# Shaping a minibinder against a Macrococcus DUF1871 protein

A tyrosine sits on one helix of our target, a DUF1871 family protein from Macrococcus, offering both an aromatic ring and a hydroxyl group. The site also includes a methionine and several acidic side chains.

Target sequence: MNAAFNIELYKLLADWNPMDFEDKTMADQEIYDCMDIIHQKKEREETIHDIQSVYQYAFDKAPAYDEVARILNQVEQLNQTCEI

The starting design, a helical minibinder of 93 residues: NPAEKYVSLLKKKEKKLKKDSNELIKNPPKDDEKAIKKMKFLIPQMSSSLVSMQRLEEKHKLSEEVRKTFKFYKEVFTKNIAILQERLKILEN

Backbone model:
């Protein structure tokens, strides 16, 4: 487990704030659920679908496929930086 | 009251989780791979909801009505997690 990666991953997902909450911490549990999904290292399509499902269950609204795909690209760049 | 907003959102999530986990138990997909994927998603979501209810109860003074509702969902999710975990173990072996 890479503590620096998880700190930056949390910040990335909180800043993303796809439900546009004024208090970004309202989605903290959903952010942690998404981090767990990302850590599972499943296929990209399944990961996107599972992230969308977390938000759909929690808020009756999900970020668009392309929006999630963009975030996963940023996660991959973060992962490269933390691997050195 | 911020607690009331979070409780309302959590209750909506829990209603859907109850519906979907009960349906998975009653009418599992014939395709084992599809069933496994649903179990691997729903089990953690129910566990996450158990954690969320516990945190709200520890941080806030919740009404008797809310505590009764949370007790109901804790019982549902504890049961459904146990059932689905056992089925997942069987399907993956």
């Amino acid at each position: 487990m890479n503590a620096a990666f998880n700190i930056e991953l949390y910040k990335l997902l909180a800043d993303w704030n796809p439900m546009d909450f004024e208090d970004k911490t309202m989605a903290d549990q959903e952010i942690y659920d998404c981090m767990d999904i990302i850590h599972q290292k499943k296929e990209r399509e399944e990961t996107i679908h599972d992230i969308q499902s977390v938000y759909q269950y929690a808020f009756d609204k999900a970020p668009a496929y392309d929006e999630v795909a963009r975030i996963l690209n940023q996660v991959e760049q973060l992962n490269q930086t933390c691997e050195i | 009251n911020p607690a009331e907003k979070y409780v309302s959102l959590l209750k909506k999530k829990e209603k859907k989780l109850k519906k979907d986990s009960n349906e998975l138990i009653k009418n599992p997909p014939k395709d084992d791979e599809k069933a496994i994927k649903k179990m691997k998603f729903l089990i953690p979501q129910m566990s996450s909801s158990l954690v969320s209810m516990q945190r709200l109860e520890e941080k806030h003074k919740l009404s008797e009505e809310v505590r009764k509702t949370f007790k109901f969902y804790k019982e549902v999710f504890t049961k459904n997690i146990a059932i689905l975990q056992e089925r997942l173990k069987i399907l993956e072996n």

All structures and binding outcomes here are computed, and none is measured. Each candidate makes one change to the current lead, the best design so far, which at first is the starting design.

1. If we make F41N, do we lose affinity? Prediction: yes, it falls sharply. F41, on the binder's second helix, rests against target S53 and Y57. With asparagine, the model cannot place the binder reliably, probably because a small polar amide is a poor substitute for the ring's broad surface.

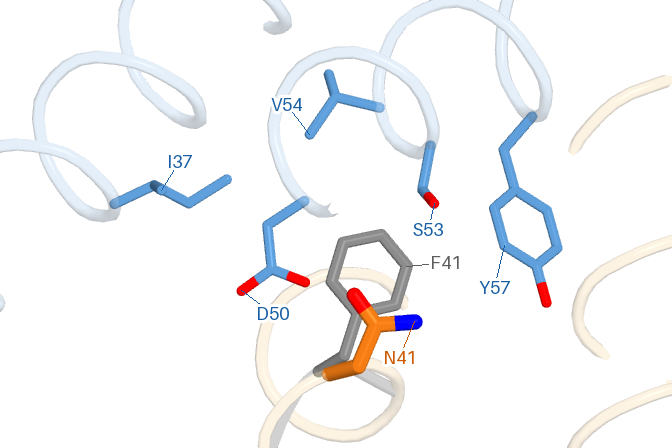
F41N overlaid on the earlier pose, with the old side chain gray, the new one orange and target residues, including S53 and Y57, blue. The close-ups each come from a single predicted structure, whose polar contacts are dashed; a bond that most other predictions lack is treated as absent in the text.

2. Does K5Y make a better, worse or equivalent binder? Prediction: equivalent, so K5 stays. This first-helix lysine touches target M26, whereas tyrosine touches target F21, and binder S48 loses its hydrogen bond to target Q29. The gains and losses may simply cancel.

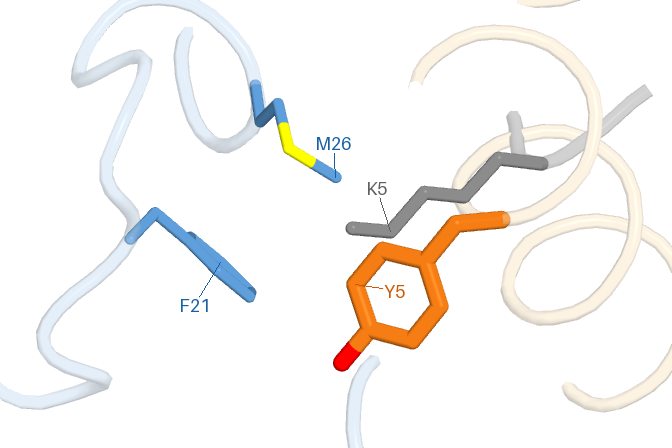
K5Y beside target F21 and M26.

3. Does F41K improve, impair or maintain binding? Prediction: it likely impairs it severely. The ring that meets target S53 and Y57 is gone, and no dependable binding mode emerges. Lysine is long but flexible and charged, so, like asparagine, it presumably cannot replace a flat nonpolar face.

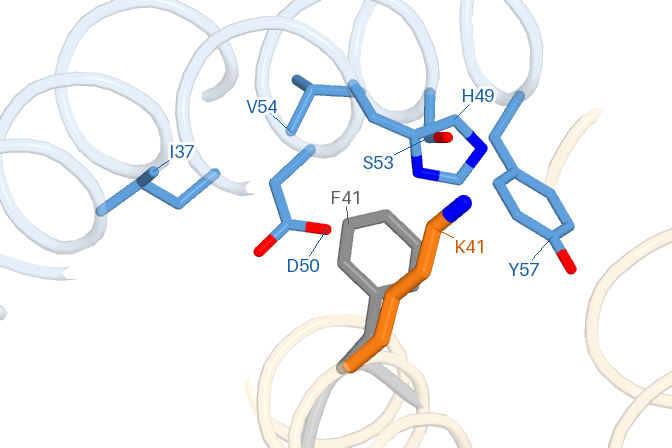
F41K overlaid on the earlier pose, near target D50, S53, V54 and Y57.

4. Which way does Q45S shift affinity? Prediction: downward. Q45 reaches from the binder's second helix to hydrogen-bond with target D33. The serine version has an uncertain placement; serine can donate a hydrogen bond too, but may be too short to span this gap.

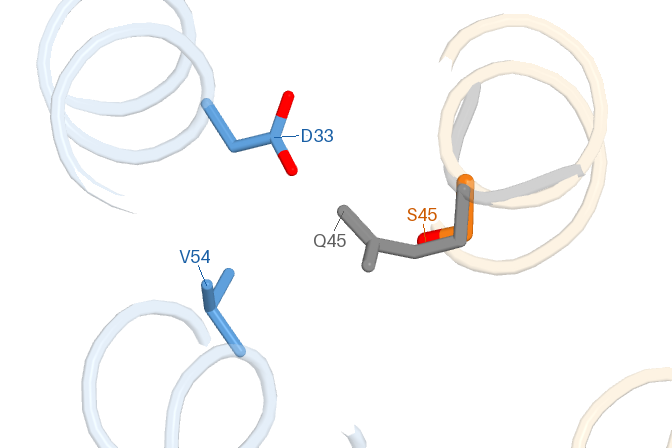
Q45S overlaid on the earlier pose, with target D33 and V54.

5. Is the K5W version a better binder than the current lead? Prediction: no, a poorer one. Binder K5 lies against target M26, while tryptophan leaves the complex poorly defined. Since tyrosine is tolerated here, the trouble may be the larger double ring rather than aromatic character or lost charge.

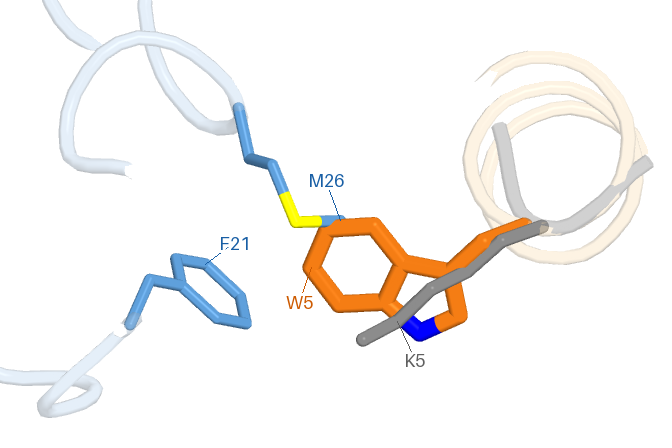
K5W overlaid on the earlier pose, with target F21 and M26.

6. Would you keep R67K or drop it? Prediction: either way, binding is about the same. Neither side chain at this third-helix position holds a lasting contact with the target, which fits a neutral result. Binder K12 picks up a contact with target D60, but the current lead stands.

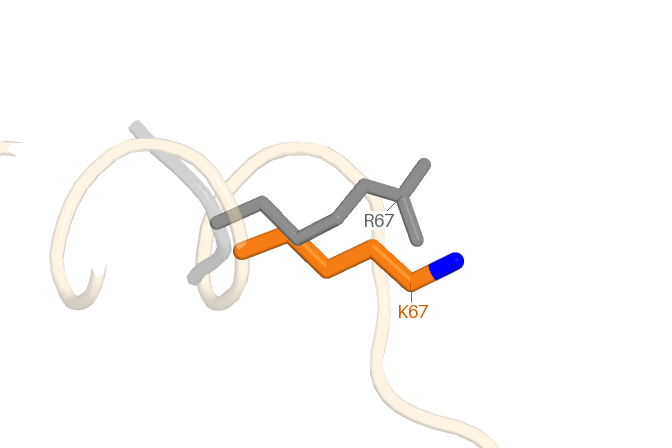
R67K, with no target residue near enough to draw.

7. If we make K13Y, do we lose affinity? Prediction: yes, a great deal. K13, on the binder's first helix, forms salt bridges with target E30 and D33 and leans on target Y57 and A58. Tyrosine yields no convincing complex, plausibly because those acids lose their positive partner.

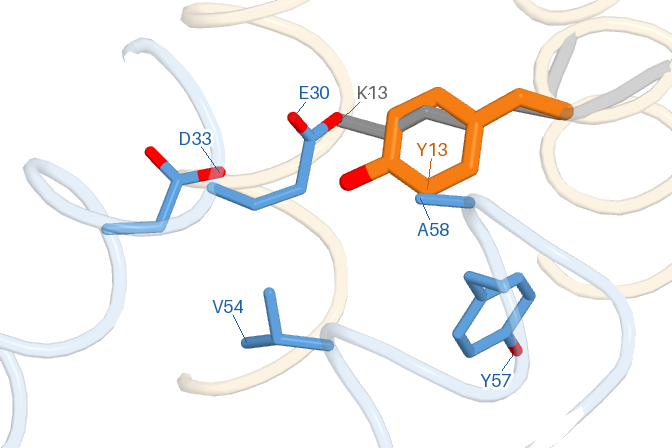
K13Y overlaid on the earlier pose, among target E30, D33, Y57 and A58.

8. Is K13H better, worse or equivalent? Prediction: a much worse binder, with no clear position on the target. Histidine is shorter than lysine and mostly uncharged at neutral pH, so it is unlikely to reproduce the salt bridges to target E30 and D33.

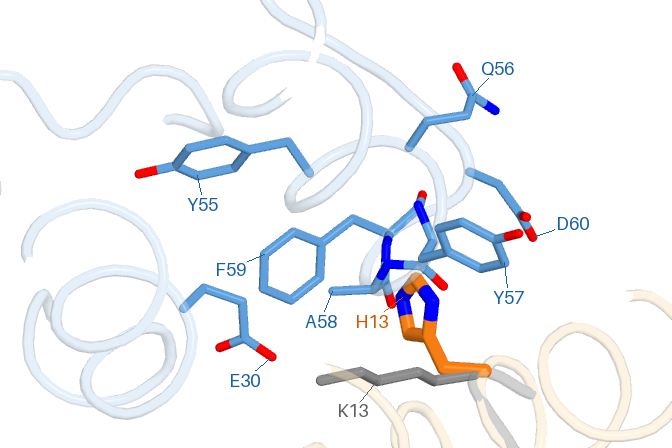
K13H overlaid on the earlier pose, near target E30, Y57, A58 and D60.

9. Does Y6F improve, impair or maintain binding? Prediction: it likely impairs it. Y6, on the binder's first helix, sits against target M26, and removing just its hydroxyl makes the docking uncertain. Phenylalanine should pack similarly, so that contact does not explain the loss.

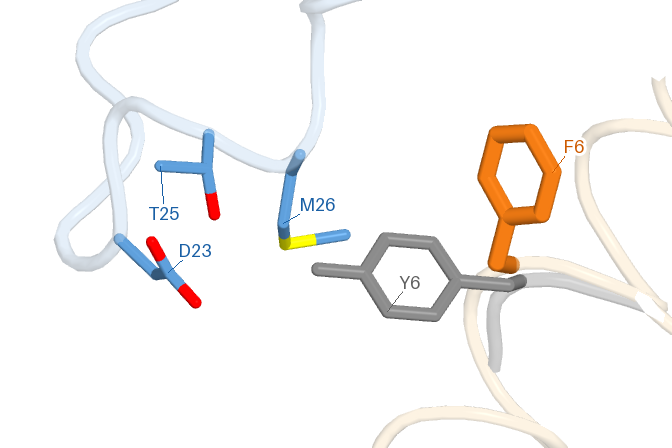
Y6F overlaid on the earlier pose, with target D23, T25 and M26.

10. In which direction does S48Y move affinity? Prediction: it likely drops. S48, on the binder's second helix, nestles against target Q29 and hydrogen-bonds with both Q29 and D33. The tyrosine version cannot be placed with confidence; its ring may carry the hydroxyl too far out for those bonds.

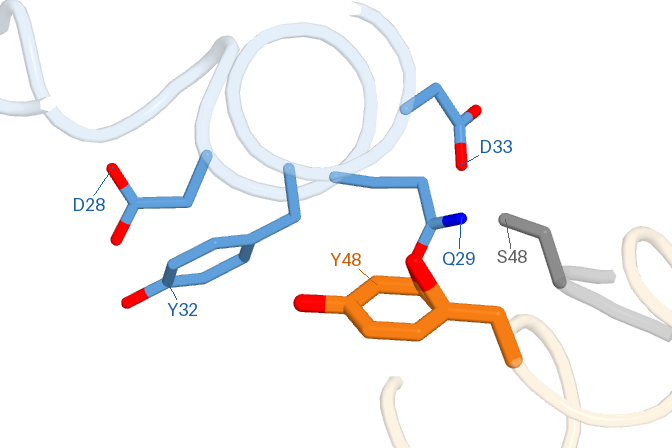
S48Y with target D28, Q29, Y32 and D33.

11. Does the D20N version bind better than the current lead? Prediction: no, far more poorly. Binder D20, on the first helix, hydrogen-bonds with target Y57. Asparagine has nearly the same shape yet gives no trustworthy arrangement, suggesting that the charged carboxylate matters, perhaps as a stronger acceptor for the tyrosine hydroxyl.

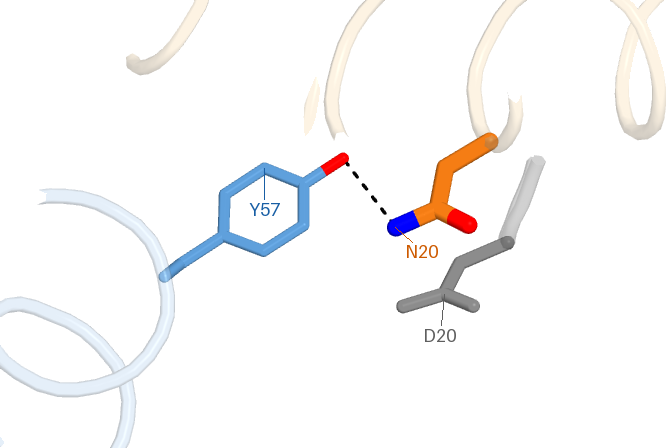
Binder D20N beside target Y57.

12. Should we keep K13W or drop it? Prediction: drop it, as binding suffers badly. Lysine's salt bridges to target E30 and D33 are no longer possible, and the model settles on no clear complex. Extra ring surface apparently cannot make up for the missing charge.

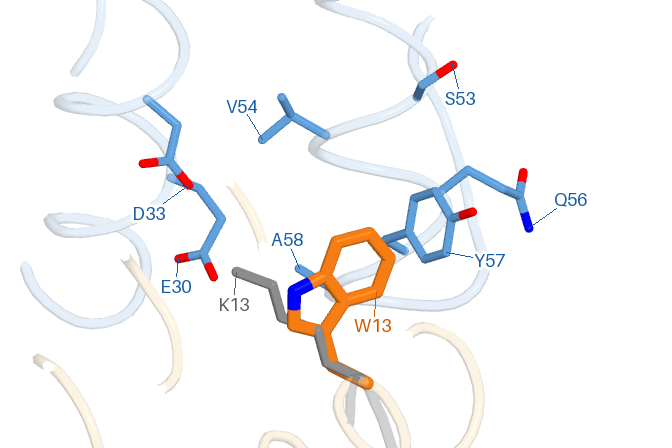
K13W overlaid on the earlier pose, near target E30, D33, Y57 and A58.

13. If we make S48K, do we lose affinity? Prediction: no, it is kept, though without a gain S48 stays. Lysine still touches target Q29 and trades serine's hydrogen bonds for a salt bridge to target D33, while binder P2 comes against target E22. Unlike tyrosine, a flexible positive chain seems able to compensate.

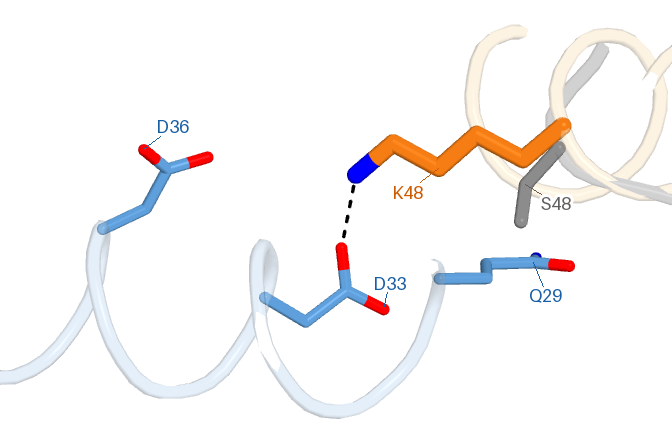
S48K with target Q29, D33 and D36, the old binder overlaid on the new pose.

14. Is L17F a better, worse or equivalent binder? Prediction: far worse. L17, on the binder's first helix, presses against target Y57, and phenylalanine leaves the binding mode in doubt. Both are hydrophobic, so the likely problem is fitting a larger, rigid ring into leucine's space.

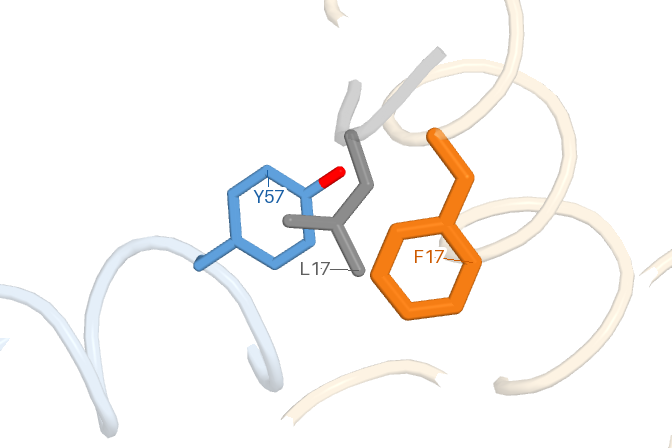
L17F beside target Y57.

15. Does P2S improve, impair or maintain binding? Prediction: it likely improves it, and this candidate becomes the current lead. P2, in the binder's opening loop, has no lasting target contact. Serine hydrogen-bonds to the backbone of target E22 and D23 and touches target M26, whose backbone also gains a bond from binder R55. Serine's hydrogen-bond donors, which proline lacks, may account for the gain.

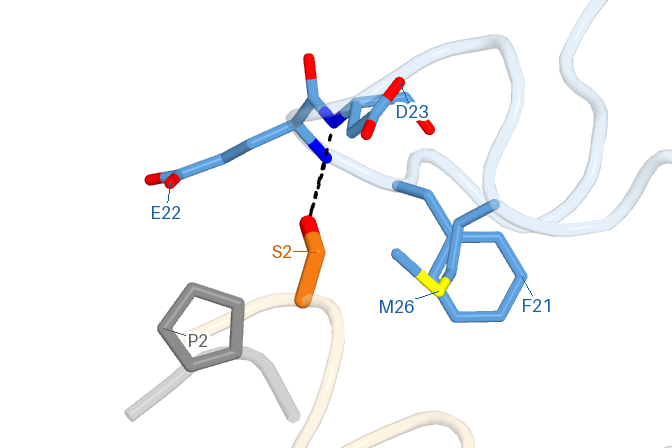
P2S with target F21, E22, D23 and M26, the old binder overlaid on the new pose.

16. Which way does F41W shift affinity? Prediction: upward, so it joins P2S in the current lead. Binder F41 by now touches only target Y57, whereas tryptophan spreads across target S53, V54 and Y57. Together with the asparagine and lysine results, this suggests a preference for broad aromatic surface.

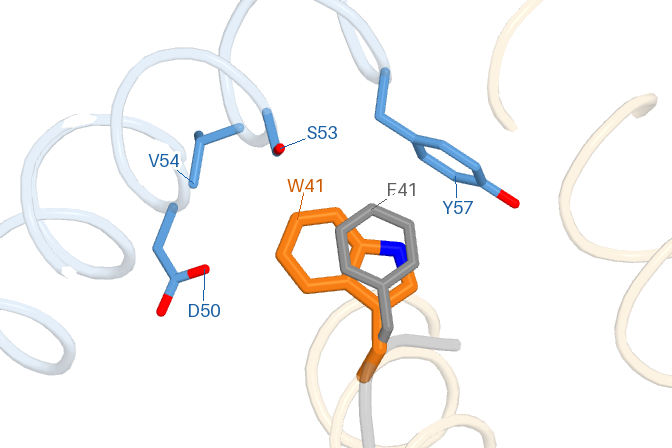
F41W with target D50, S53, V54 and Y57.

17. Is the Y6D version a better binder than the current lead? Prediction: yes, by a wide margin, and it is carried forward with P2S+F41W. Before the change, binder Y6 contacts target F21, M26, A27, E30 and F59 and hydrogen-bonds with E30. Aspartate sits against target F21, E22 and M26 and hydrogen-bonds to the backbone of E22 and D23.

The binder also shifts. Its K5 gains a salt bridge and a backbone hydrogen bond with target D20, and its K13 bonds backbone to backbone with target A58. Binder K5, K13 and W41 lose their packing against target F21, Y57 and S53, respectively. A short carboxylate suits a loop's backbone amides, though the benefit may come from the whole rearrangement.

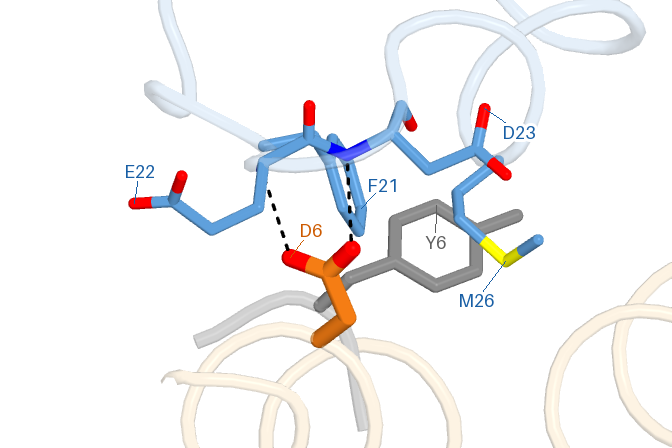
Y6D with target F21, E22, D23 and M26, the old binder overlaid on the new pose.

18. Would you keep L9I or drop it? Prediction: drop it, as binding suffers greatly. Both side chains at this first-helix position meet target F21 and F59. However, binder K13 loses its backbone bond to target A58, and binder Q45 its packing against target Q29. Isoleucine branches closer to the backbone, which may nudge the helix out of position.

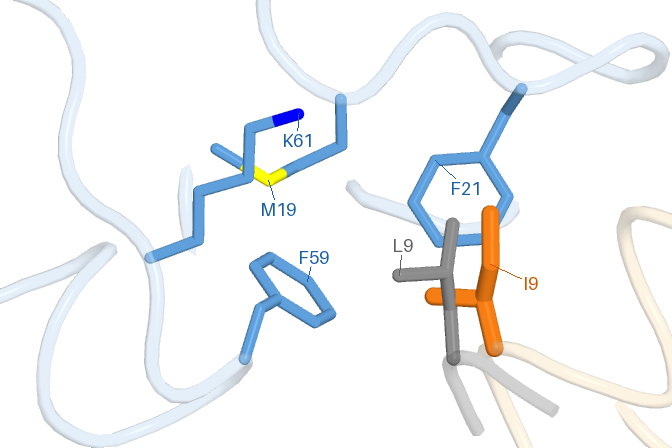
L9I with target M19, F21, F59 and K61.

19. If we make K13F, do we lose affinity? Prediction: yes, it falls steeply. Binder K13 now pairs with target E30, and both touches target A58 and bonds to its backbone. Phenylalanine gives no reliable complex, and as with the other rings tried here, the missing charge is a likely cause.

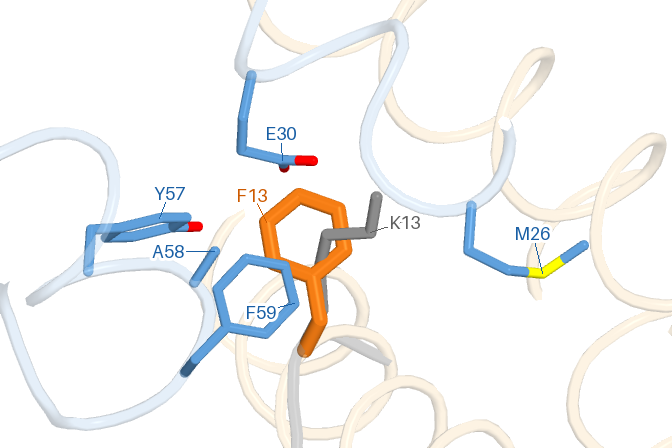
K13F overlaid on the earlier pose, near target E30, Y57, A58 and F59.

The best design overall is P2S+Y6D+F41W, which has a confidently modelled interface and is predicted to bind far better than the start.

Final sequence: NSAEKDVSLLKKKEKKLKKDSNELIKNPPKDDEKAIKKMKWLIPQMSSSLVSMQRLEEKHKLSEEVRKTFKFYKEVFTKNIAILQERLKILEN

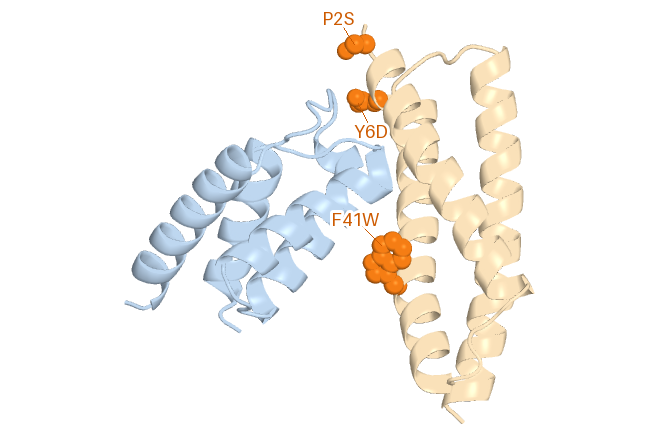
The final complex, with the target pale blue, the binder pale orange and the side chains changed by P2S+Y6D+F41W as orange spheres.

So what does this target want? Around target Y57, the predictions favor a large aromatic at binder position 41, leucine at 17 and aspartate at 20. For the target's acidic residues, they favor lysine at binder 13 facing E30, and glutamine's reach at 45 facing D33. Binder 48 accepts serine or lysine. Binder K16, R55 and K59 add salt bridges in the final model, though no candidate tests them.

Along the target loop from D20 to D23, the predictions favor small side chains that can hydrogen-bond to backbone, above all aspartate at binder 6. Serine at 2 also helps when introduced, although its contacts do not persist in the final model. Leucine at binder 9 covers target F21 and F59.

The changes to avoid, by these predictions, are rings at binder 13, asparagine or lysine at 41, a shortened side chain at 45, and the bulk of K5W, L17F or S48Y. Even conservative swaps deserve caution, since D20N and L9I both carry large predicted losses.